# A nanobody against a ubiquitin-conjugating enzyme, one replacement at a time

The target is a ubiquitin-conjugating enzyme from *Carpediemonas membranifera*, possibly shown as a single domain. Enzymes of this family carry activated ubiquitin and help pass it to other proteins.

Target sequence: MGEDSQMHSRNETMSRIMRDLMKMHSDSPPGISAAPVSDDIMHWQAIILGPEDTPWENGIFELTVDFPDDYPHKPPRFKFVTNMYHPNIYVDGSICLDILQTNWSSVYDISAVLNSIRSLLTDPNPNSPANVEAARLFVTDKDAYEQQVFRCVQLSLA

The binding site centers on a target helix running from about Asn11 to His25. Met14, Met18, Leu21 and Met22 give it a greasy face, with Ser15, Arg19 and His25 adding polar or charged groups. Beside it lie Pro36 and a loop, Ser38 to Ile41, that carries two acids, Asp39 and Asp40.

The binder is a nanobody, a single antibody domain that usually grips its target through three variable loops, CDR1 to CDR3. Its residues are numbered sequentially along the chain.

Starting binder: QVQLVETGGGLVQPGGSLRLSCAASGFLFDNTLVGWARQVPGKGLEWVSYIFSDGATFYQDSVKGRFTISRDNAKSTVYLQMNSLKPEDTAVYYCATITLDPDTGELTDSWGQGTQVTVSS

Folding the sequences together gives this model.
Amino acid sequence: MGEDSQMHSRNETMSRIMRDLMKMHSDSPPGISAAPVSDDIMHWQAIILGPEDTPWENGIFELTVDFPDDYPHKPPRFKFVTNMYHPNIYVDGSICLDILQTNWSSVYDISAVLNSIRSLLTDPNPNSPANVEAARLFVTDKDAYEQQVFRCVQLSLA
Amino acid sequence: QVQLVETGGGLVQPGGSLRLSCAASGFLFDNTLVGWARQVPGKGLEWVSYIFSDGATFYQDSVKGRFTISRDNAKSTVYLQMNSLKPEDTAVYYCATITLDPDTGELTDSWGQGTQVTVSS
Repeated sequence: MGEDSQMHSRNETMSRIMRDLMKMHSDSPPGISAAPVSDDIMHWQAIILGPEDTPWENGIFELTVDFPDDYPHKPPRFKFVTNMYHPNIYVDGSICLDILQTNWSSVYDISAVLNSIRSLLTDPNPNSPANVEAARLFVTDKDAYEQQVFRCVQLSLA
Repeated sequence: QVQLVETGGGLVQPGGSLRLSCAASGFLFDNTLVGWARQVPGKGLEWVSYIFSDGATFYQDSVKGRFTISRDNAKSTVYLQMNSLKPEDTAVYYCATITLDPDTGELTDSWGQGTQVTVSS
């Protein structure tokens, strides 16, 4: 029973990842895309486009997505590869977002999480900063903050 | 409801070839993903190859260049041509689909019963 139970659970995880893949291929929300790195369905590359009519406009931001063996019961790890300037994104690319931590739910899929991360770009939470300098500028000097965001956008295109 | 029937497994010598078939009952929609996974003895289940309805294909690195996935929508059938077979390809091969309900937008998956492929001298 143990091997059969473990095989069934891993089959469930693989099926769920393939459902996420189908959704991204056939019905991706605007401004996001993701797909497995060529030889490993447990590791994806994702792209978030900066929302129009915001300081993030035209930016192309790359992330990695690493699925745990017990997905969807635990969240995947999302991490920016692109250097980001944002109150809730650490300098190493890690993301401070509650649905990736204590408020994860198995009803979230990769599309929903990427859409939430894209929305986070324009709606930061300054009360829980991962980047203290960015959080401070966001609150005290919006013009200086937006200049740093614009620099970030330009570097994403190089 | 889609039912999947795999055929074409068997015993083959190293360097040989097999062609697996997966016959799907009921449908193949334009937004259908079909793939092959395998259960290797002593290891977990792993994806081997998959194909989207628009023809995009993906292959595990260990089979790239040796295996070819294809689909025939008129026959509701997906094929896995396996060439230059190696003992490490020995596994139970499963066909699986992700099916889109065009009315509700819901995604469901279906798995076949599996077919044994044994590569041995």

Everything below is computed, not measured: a structure prediction model supplied both the poses and the verdicts, and no assay was run. Each mutant was compared with the running best, which changed only when a mutant surpassed it.

## p.Ile98Val

Ile98, in CDR3, sat against target residues Met18, Arg19 and Met22. The replacement trimmed one carbon from a greasy side chain. p.Ile98Val vs. the running best: predicted stronger. It was carried forward. Val98 kept all three contacts, and Leu33 in CDR1 also reached target Leu21. Perhaps the slimmer side chain fitted the helix more comfortably, though the contacts alone do not prove it.

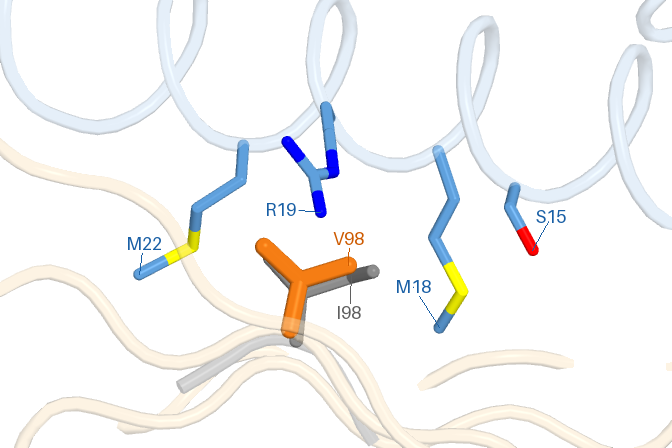
Close-up of p.Ile98Val with target residues Ser15, Met18, Arg19 and Met22; the old side chain is gray, the new one orange and the target's residues blue. Here and below, any dashes link polar atoms that lie close in one sampled model; the text follows the consensus of the predictions, so the two can differ.

## p.Leu107Trp

Leu107, also in CDR3, lay against target Arg19 and Met22. Tryptophan is much larger and aromatic. With this replacement in the binder, predicted binding to the target went down, so Leu107 stayed. Trp107 touched Met22, Lys23 and Ser26 but lost Arg19, while binder Trp111 let go of Met14. The likely reason is that the bulky ring gained new neighbors at the expense of existing ones.

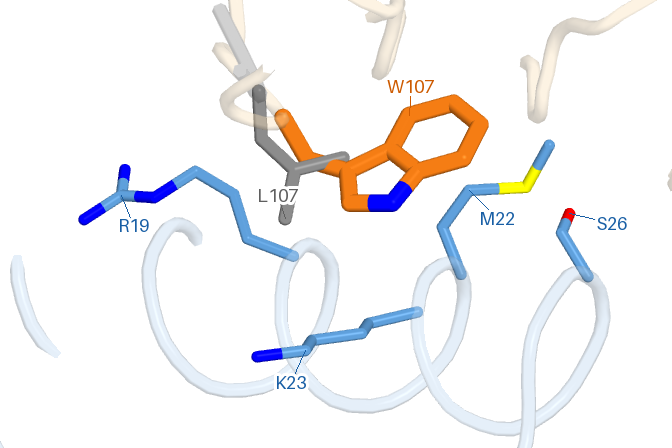
Close-up of p.Leu107Trp with target residues Arg19, Met22, Lys23 and Ser26.

## p.Asn31Leu

Asn31, in CDR1, only grazed target Met22. The replacement exchanged a polar side chain for a greasy one of similar size. Recognition of the target was predicted to deteriorate severely, and Asn31 was kept. The model found no docking arrangement it could trust, so there are no new contacts to interpret. So slight an original contact does not explain so large a loss.

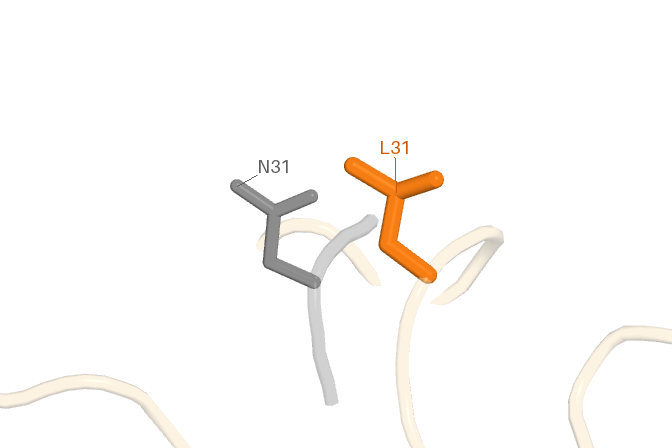
Close-up of p.Asn31Leu, with no target residue close enough to be drawn.

## p.Tyr50Gln

Tyr50, in CDR2, rested against target Leu21. Glutamine is polar and has no ring. Scoring of p.Tyr50Gln against the target placed it far below the running best in predicted binding, so the tyrosine remained. Again, no reliable pose emerged. The loss of a broad aromatic surface beside a greasy leucine is a plausible cause.

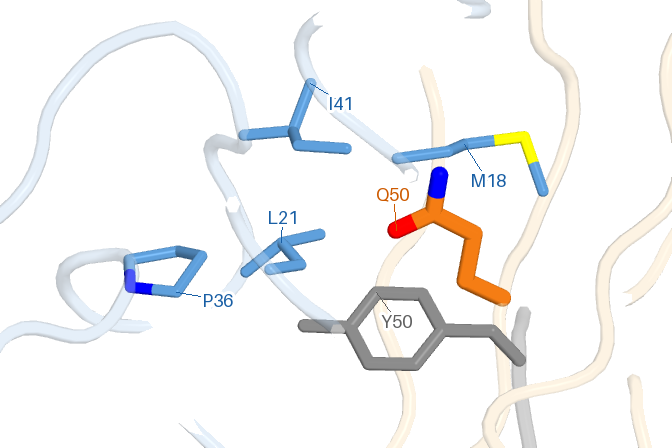
Close-up of p.Tyr50Gln with target residues Met18, Leu21, Pro36 and Ile41.

## p.Val34Ala

Val34, in CDR1, had only a marginal contact with target Met18. Alanine is smaller but still nonpolar. When it came to p.Val34Ala, predicted binding stayed where it was, and the running best was left unchanged. Ala34 made no lasting contact with the target. Little was touched before, which probably explains why little was lost.

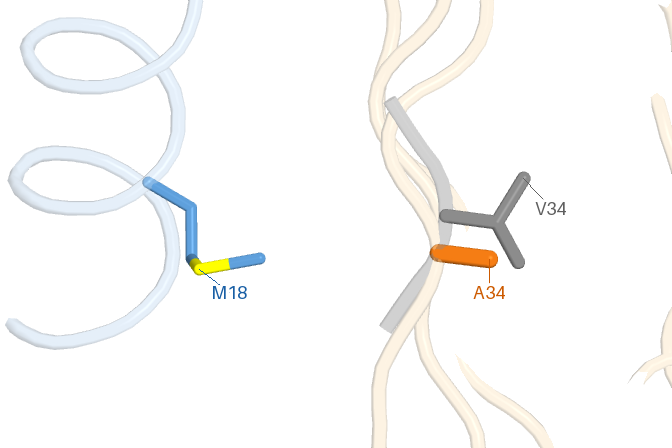
Close-up of p.Val34Ala with target residue Met18.

## p.Phe52His

Phe52, in CDR2, lay against target Leu21, Met22 and His25. Histidine keeps a ring, but a smaller and more polar one. p.Phe52His vs. the running best: predicted far weaker. Phe52 stayed, and the mutant gave no dependable pose. A polar ring was probably a poor match for the greasy side chains of Leu21 and Met22.

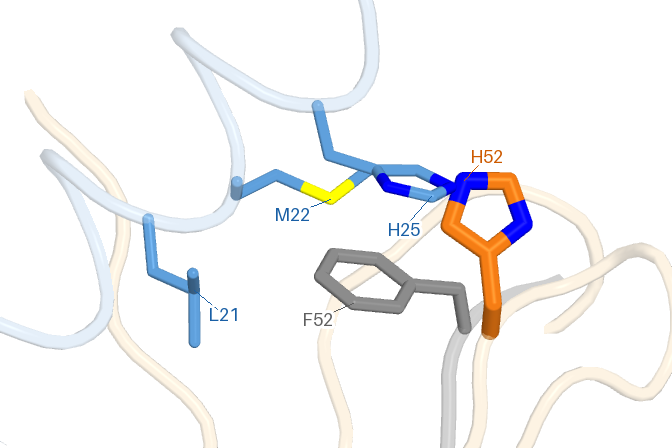
Close-up of p.Phe52His, laid onto the earlier design's pose, with target residues Leu21, Met22 and His25.

## p.Tyr50Asp

Tyr50 was tested again, this time with a small, negatively charged replacement. Its contact in the running best was still target Leu21. With aspartate there, predicted binding went down sharply, and the replacement was dropped. The model could not place this mutant reliably either. Like glutamine, aspartate lacks the ring, and its charge is probably unwelcome beside a leucine.

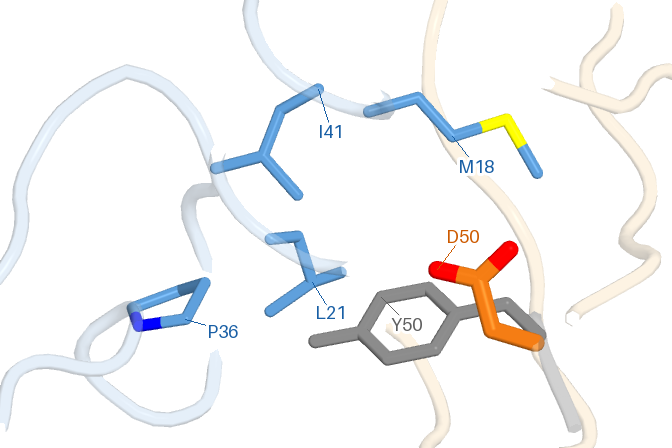
Close-up of p.Tyr50Asp, laid onto the earlier design's pose, with target residues Met18, Leu21, Pro36 and Ile41.

## p.Phe52Met/Asp54Gln/Val98Asn

This mutant combined three replacements. Phe52 touched target Leu21, Met22 and His25; Asp54, also in CDR2, hydrogen-bonded to His25; and Val98 met Met18, Arg19 and Met22. Recognition was predicted to deteriorate greatly, so none was kept. No trustworthy pose was found. Placing polar asparagine near the methionines may have hurt, but the three effects cannot be separated.

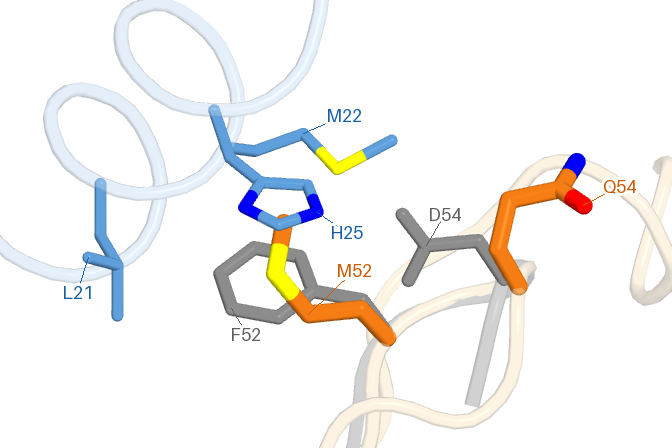
Close-up of p.Phe52Met and p.Asp54Gln, laid onto the earlier design's pose, with target residues Leu21, Met22 and His25.

## p.Gly35Leu/Ala56Met/Leu107Trp

Here Trp107 returned with two companions. Gly35, in CDR1, brushed target Met18; Ala56, in CDR2, brushed His25; Leu107 lay against Arg19 and Met22. Scoring placed the mutant above the running best in predicted binding, and all three replacements were carried forward. Leu35 now rested against Met18, and Trp107 touched Arg19, Met22, Lys23 and Ser26. Tyr50's side chain also hydrogen-bonded to the backbone of target Asp39. Met56 had no steady contact. Trp107 alone had been predicted weaker, so its companions or the combination probably mattered, but no mutant shows which.

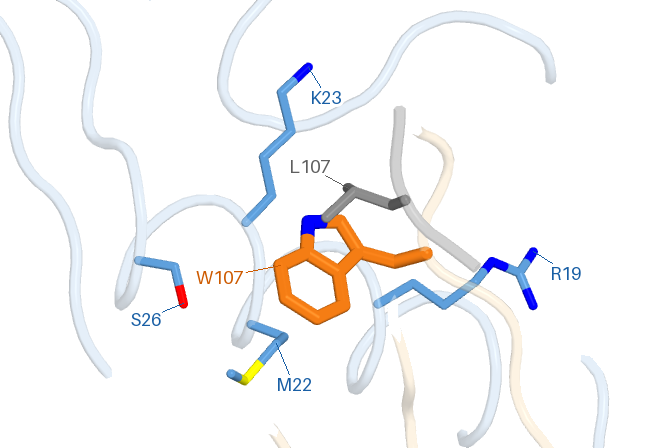
Close-up of p.Leu107Trp with target residues Arg19, Met22, Lys23 and Ser26.

## p.Thr108Ser

Thr108, in CDR3, just reached target Arg19. Serine keeps the hydroxyl but loses a methyl group. When it came to p.Thr108Ser, predicted binding got much better, and Ser108 was carried forward. Yet Ser108 had no steady contact of its own. Val98 gained Ser15 but lost Met22, Phe52 also lost Met22, and Trp107 lost Lys23. These contacts do not explain the large gain.

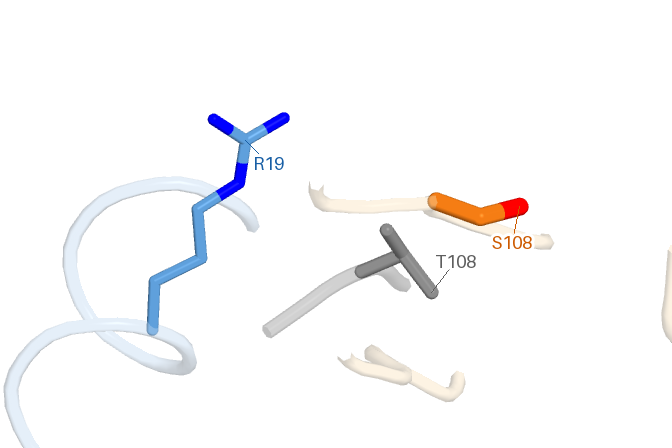
Close-up of p.Thr108Ser with target residue Arg19.

## p.Phe52Arg

Phe52 now lay against target Leu21 and His25. Arginine is long and positively charged. p.Phe52Arg vs. the running best: predicted far weaker. Phe52 was retained. Arg52 hardly met His25, and the whole binder shifted: Leu33 moved from Met18 and Leu21 to His25, and Leu35 from Met18 to Met22. A charged chain was probably a poor substitute for a greasy ring next to Leu21.

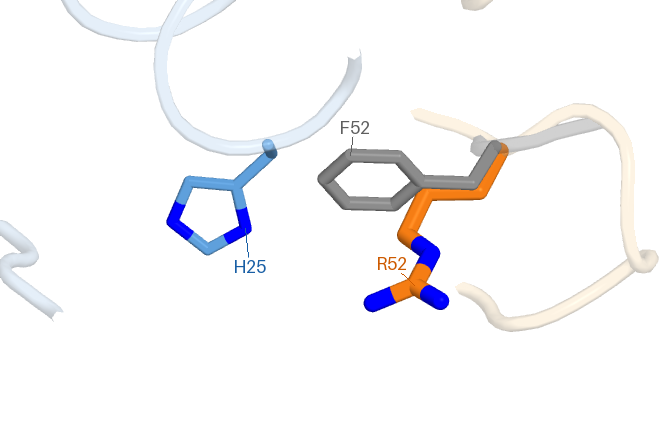
Close-up of p.Phe52Arg, with the old binder laid onto the new pose, and target residue His25.

## p.Asp109Ser

Asp109, in CDR3, formed a salt bridge with target Arg19 and touched Ser15. Serine is polar but uncharged. With this replacement, predicted binding went down, and Asp109 stayed. Ser109 only skimmed Ser15, and Tyr50 lost its hydrogen bond to Asp39's backbone. The missing negative charge opposite Arg19 is the likeliest reason.

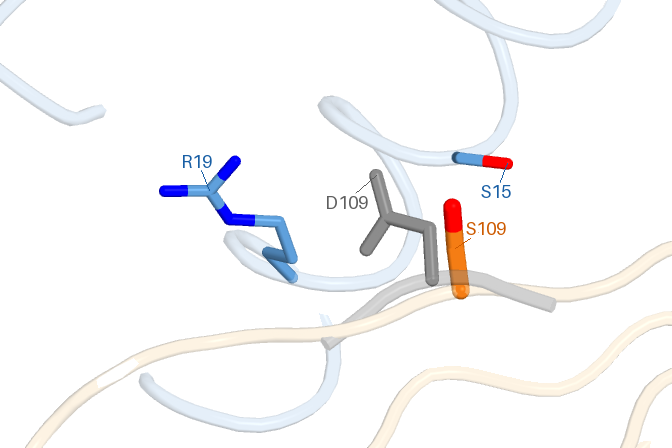
Close-up of p.Asp109Ser with target residues Ser15 and Arg19.

## p.Asn31Leu, on the newer background

The earlier CDR1 replacement was repeated in the updated binder, where Asn31 still grazed target Met22. This time recognition was predicted to continue unaltered, and the running best did not change. Leu31 made the same slight contact, while Val98 regained Met22. The effect of this position evidently depended on the rest of the binder, for reasons the contacts do not reveal.

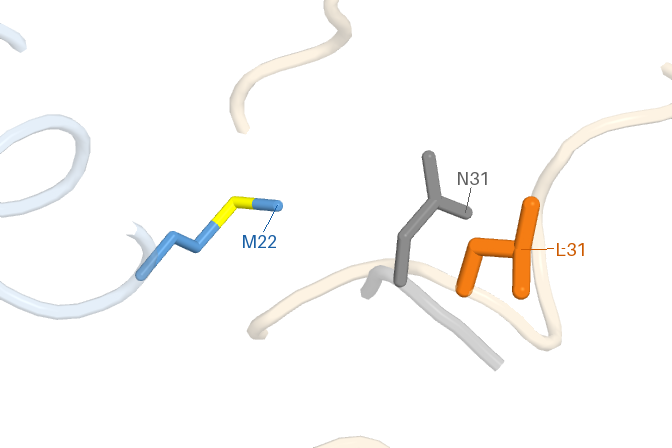
Close-up of p.Asn31Leu with target residue Met22.

## p.Phe52Tyr/Gly55Lys/Phe58Ser

All three positions are in CDR2. Phe52 touched target Leu21 and His25, Gly55 had no steady contact, and Phe58 lay against Asp39. Scoring placed this mutant far below the running best in predicted binding, so it was set aside. Tyr52 met His25 and Ser26 but not Leu21, Lys55 touched nothing steadily, and Ser58 lost Asp39. Asp54 also lost its hydrogen bond to His25. Weaker contact with the helix and loop may be to blame, but no single replacement can be singled out.

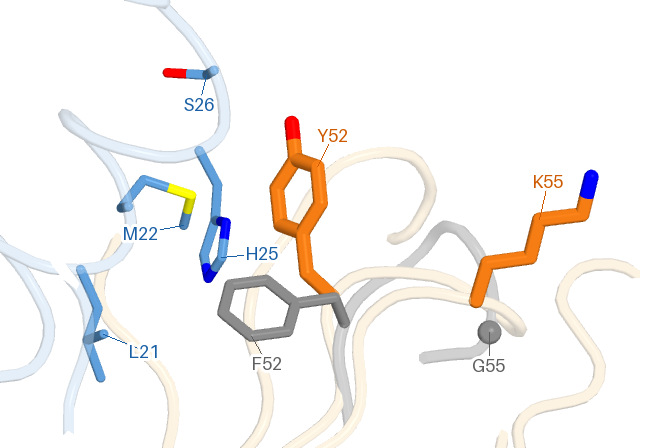
Close-up of p.Phe52Tyr and p.Gly55Lys with target residues Leu21, Met22, His25 and Ser26.

## p.Leu33Thr

Leu33, in CDR1, rested against target Met18 and Leu21. Threonine is smaller and carries a hydroxyl. When it came to p.Leu33Thr, predicted binding got far worse, and Leu33 remained. Thr33 touched Met22 instead, and several contacts with Asp39 disappeared, including Tyr50's hydrogen bond. A shorter, more polar side chain probably filled this greasy spot poorly.

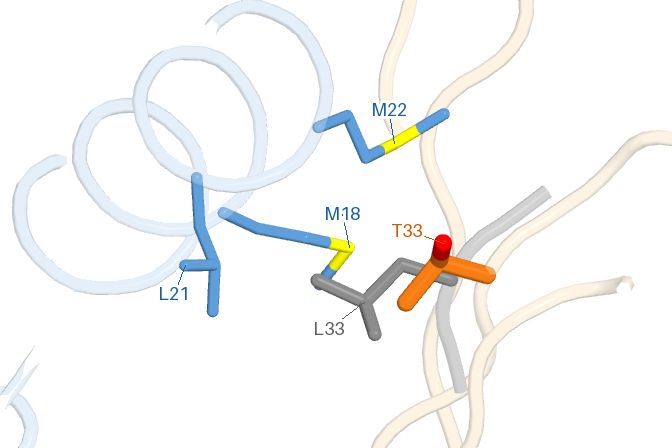
Close-up of p.Leu33Thr with target residues Met18, Leu21 and Met22.

## p.Tyr50Leu/Phe58Asn/Val98Asp

Tyr50 touched target Leu21 and Ile41 and hydrogen-bonded to Asp39's backbone; Phe58 lay against Asp39; Val98 met Ser15, Met18 and Arg19. p.Tyr50Leu/Phe58Asn/Val98Asp vs. the running best: predicted far weaker. None was kept. Leu50 retained only Ile41, and Asn58 had no steady contact. Asp98 gained a salt bridge with Arg19, but Asp109 lost its own. The new charge may simply have competed for the same arginine, though the three effects remain entangled.

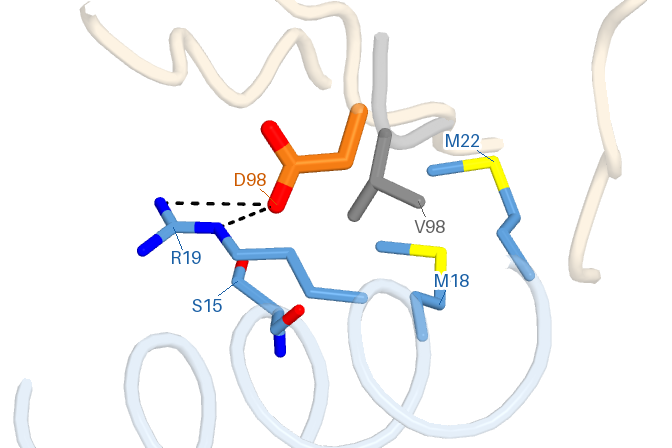
Close-up of p.Val98Asp with target residues Ser15, Met18, Arg19 and Met22.

## The final binder

The overall best was the p.Thr108Ser mutant, which also carried p.Gly35Leu, p.Ala56Met, p.Ile98Val and p.Leu107Trp. It was predicted to bind far better than the starting design.

Final binder: QVQLVETGGGLVQPGGSLRLSCAASGFLFDNTLVLWARQVPGKGLEWVSYIFSDGMTFYQDSVKGRFTISRDNAKSTVYLQMNSLKPEDTAVYYCATVTLDPDTGEWSDSWGQGTQVTVSS

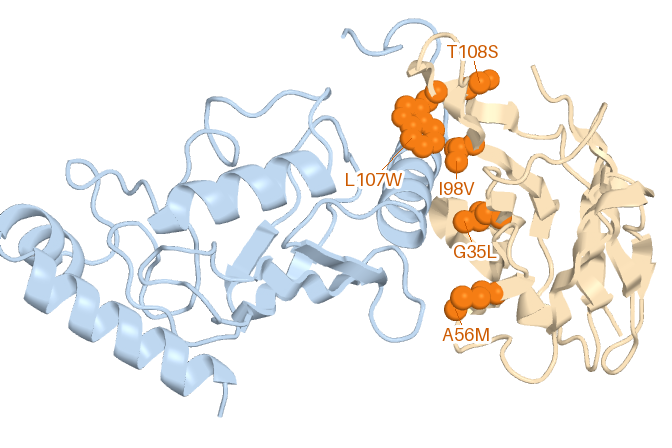
The whole final complex, with the target pale blue, the binder pale orange and the side chains that differ from the start shown as orange spheres.

## What this target wants from a binder

The predictions favor a greasy surface against the helix around Met18 and Leu21. Leu33 fits there, and threonine was a poor substitute. Position 52 favors phenylalanine: histidine and arginine each failed alone, while methionine and tyrosine failed only in combinations. Position 50 favors tyrosine, whose ring meets Leu21 and Ile41 and whose side chain can bond to Asp39's backbone. Glutamine and aspartate each failed there, as did leucine in a combination.

At position 98, a compact greasy side chain is favored, valine over isoleucine. Asparagine and aspartate appeared only in losing combinations, so the warning against polarity there is tentative. Position 109 calls for a negative charge facing Arg19.

Other lessons are looser. Tryptophan at 107 was favored only alongside Leu35 and Met56, and serine at 108 helped for no visible reason. Phe58 touches Asp39, but its replacements were never tested alone. Positions 31 and 34 have little contact with the target; alanine at 34 was neutral, while leucine at 31 depended on the background. Above all, the predictions advise against putting polar or charged groups where the binder meets the greasy face of the helix, and against giving up the charge that pairs with Arg19.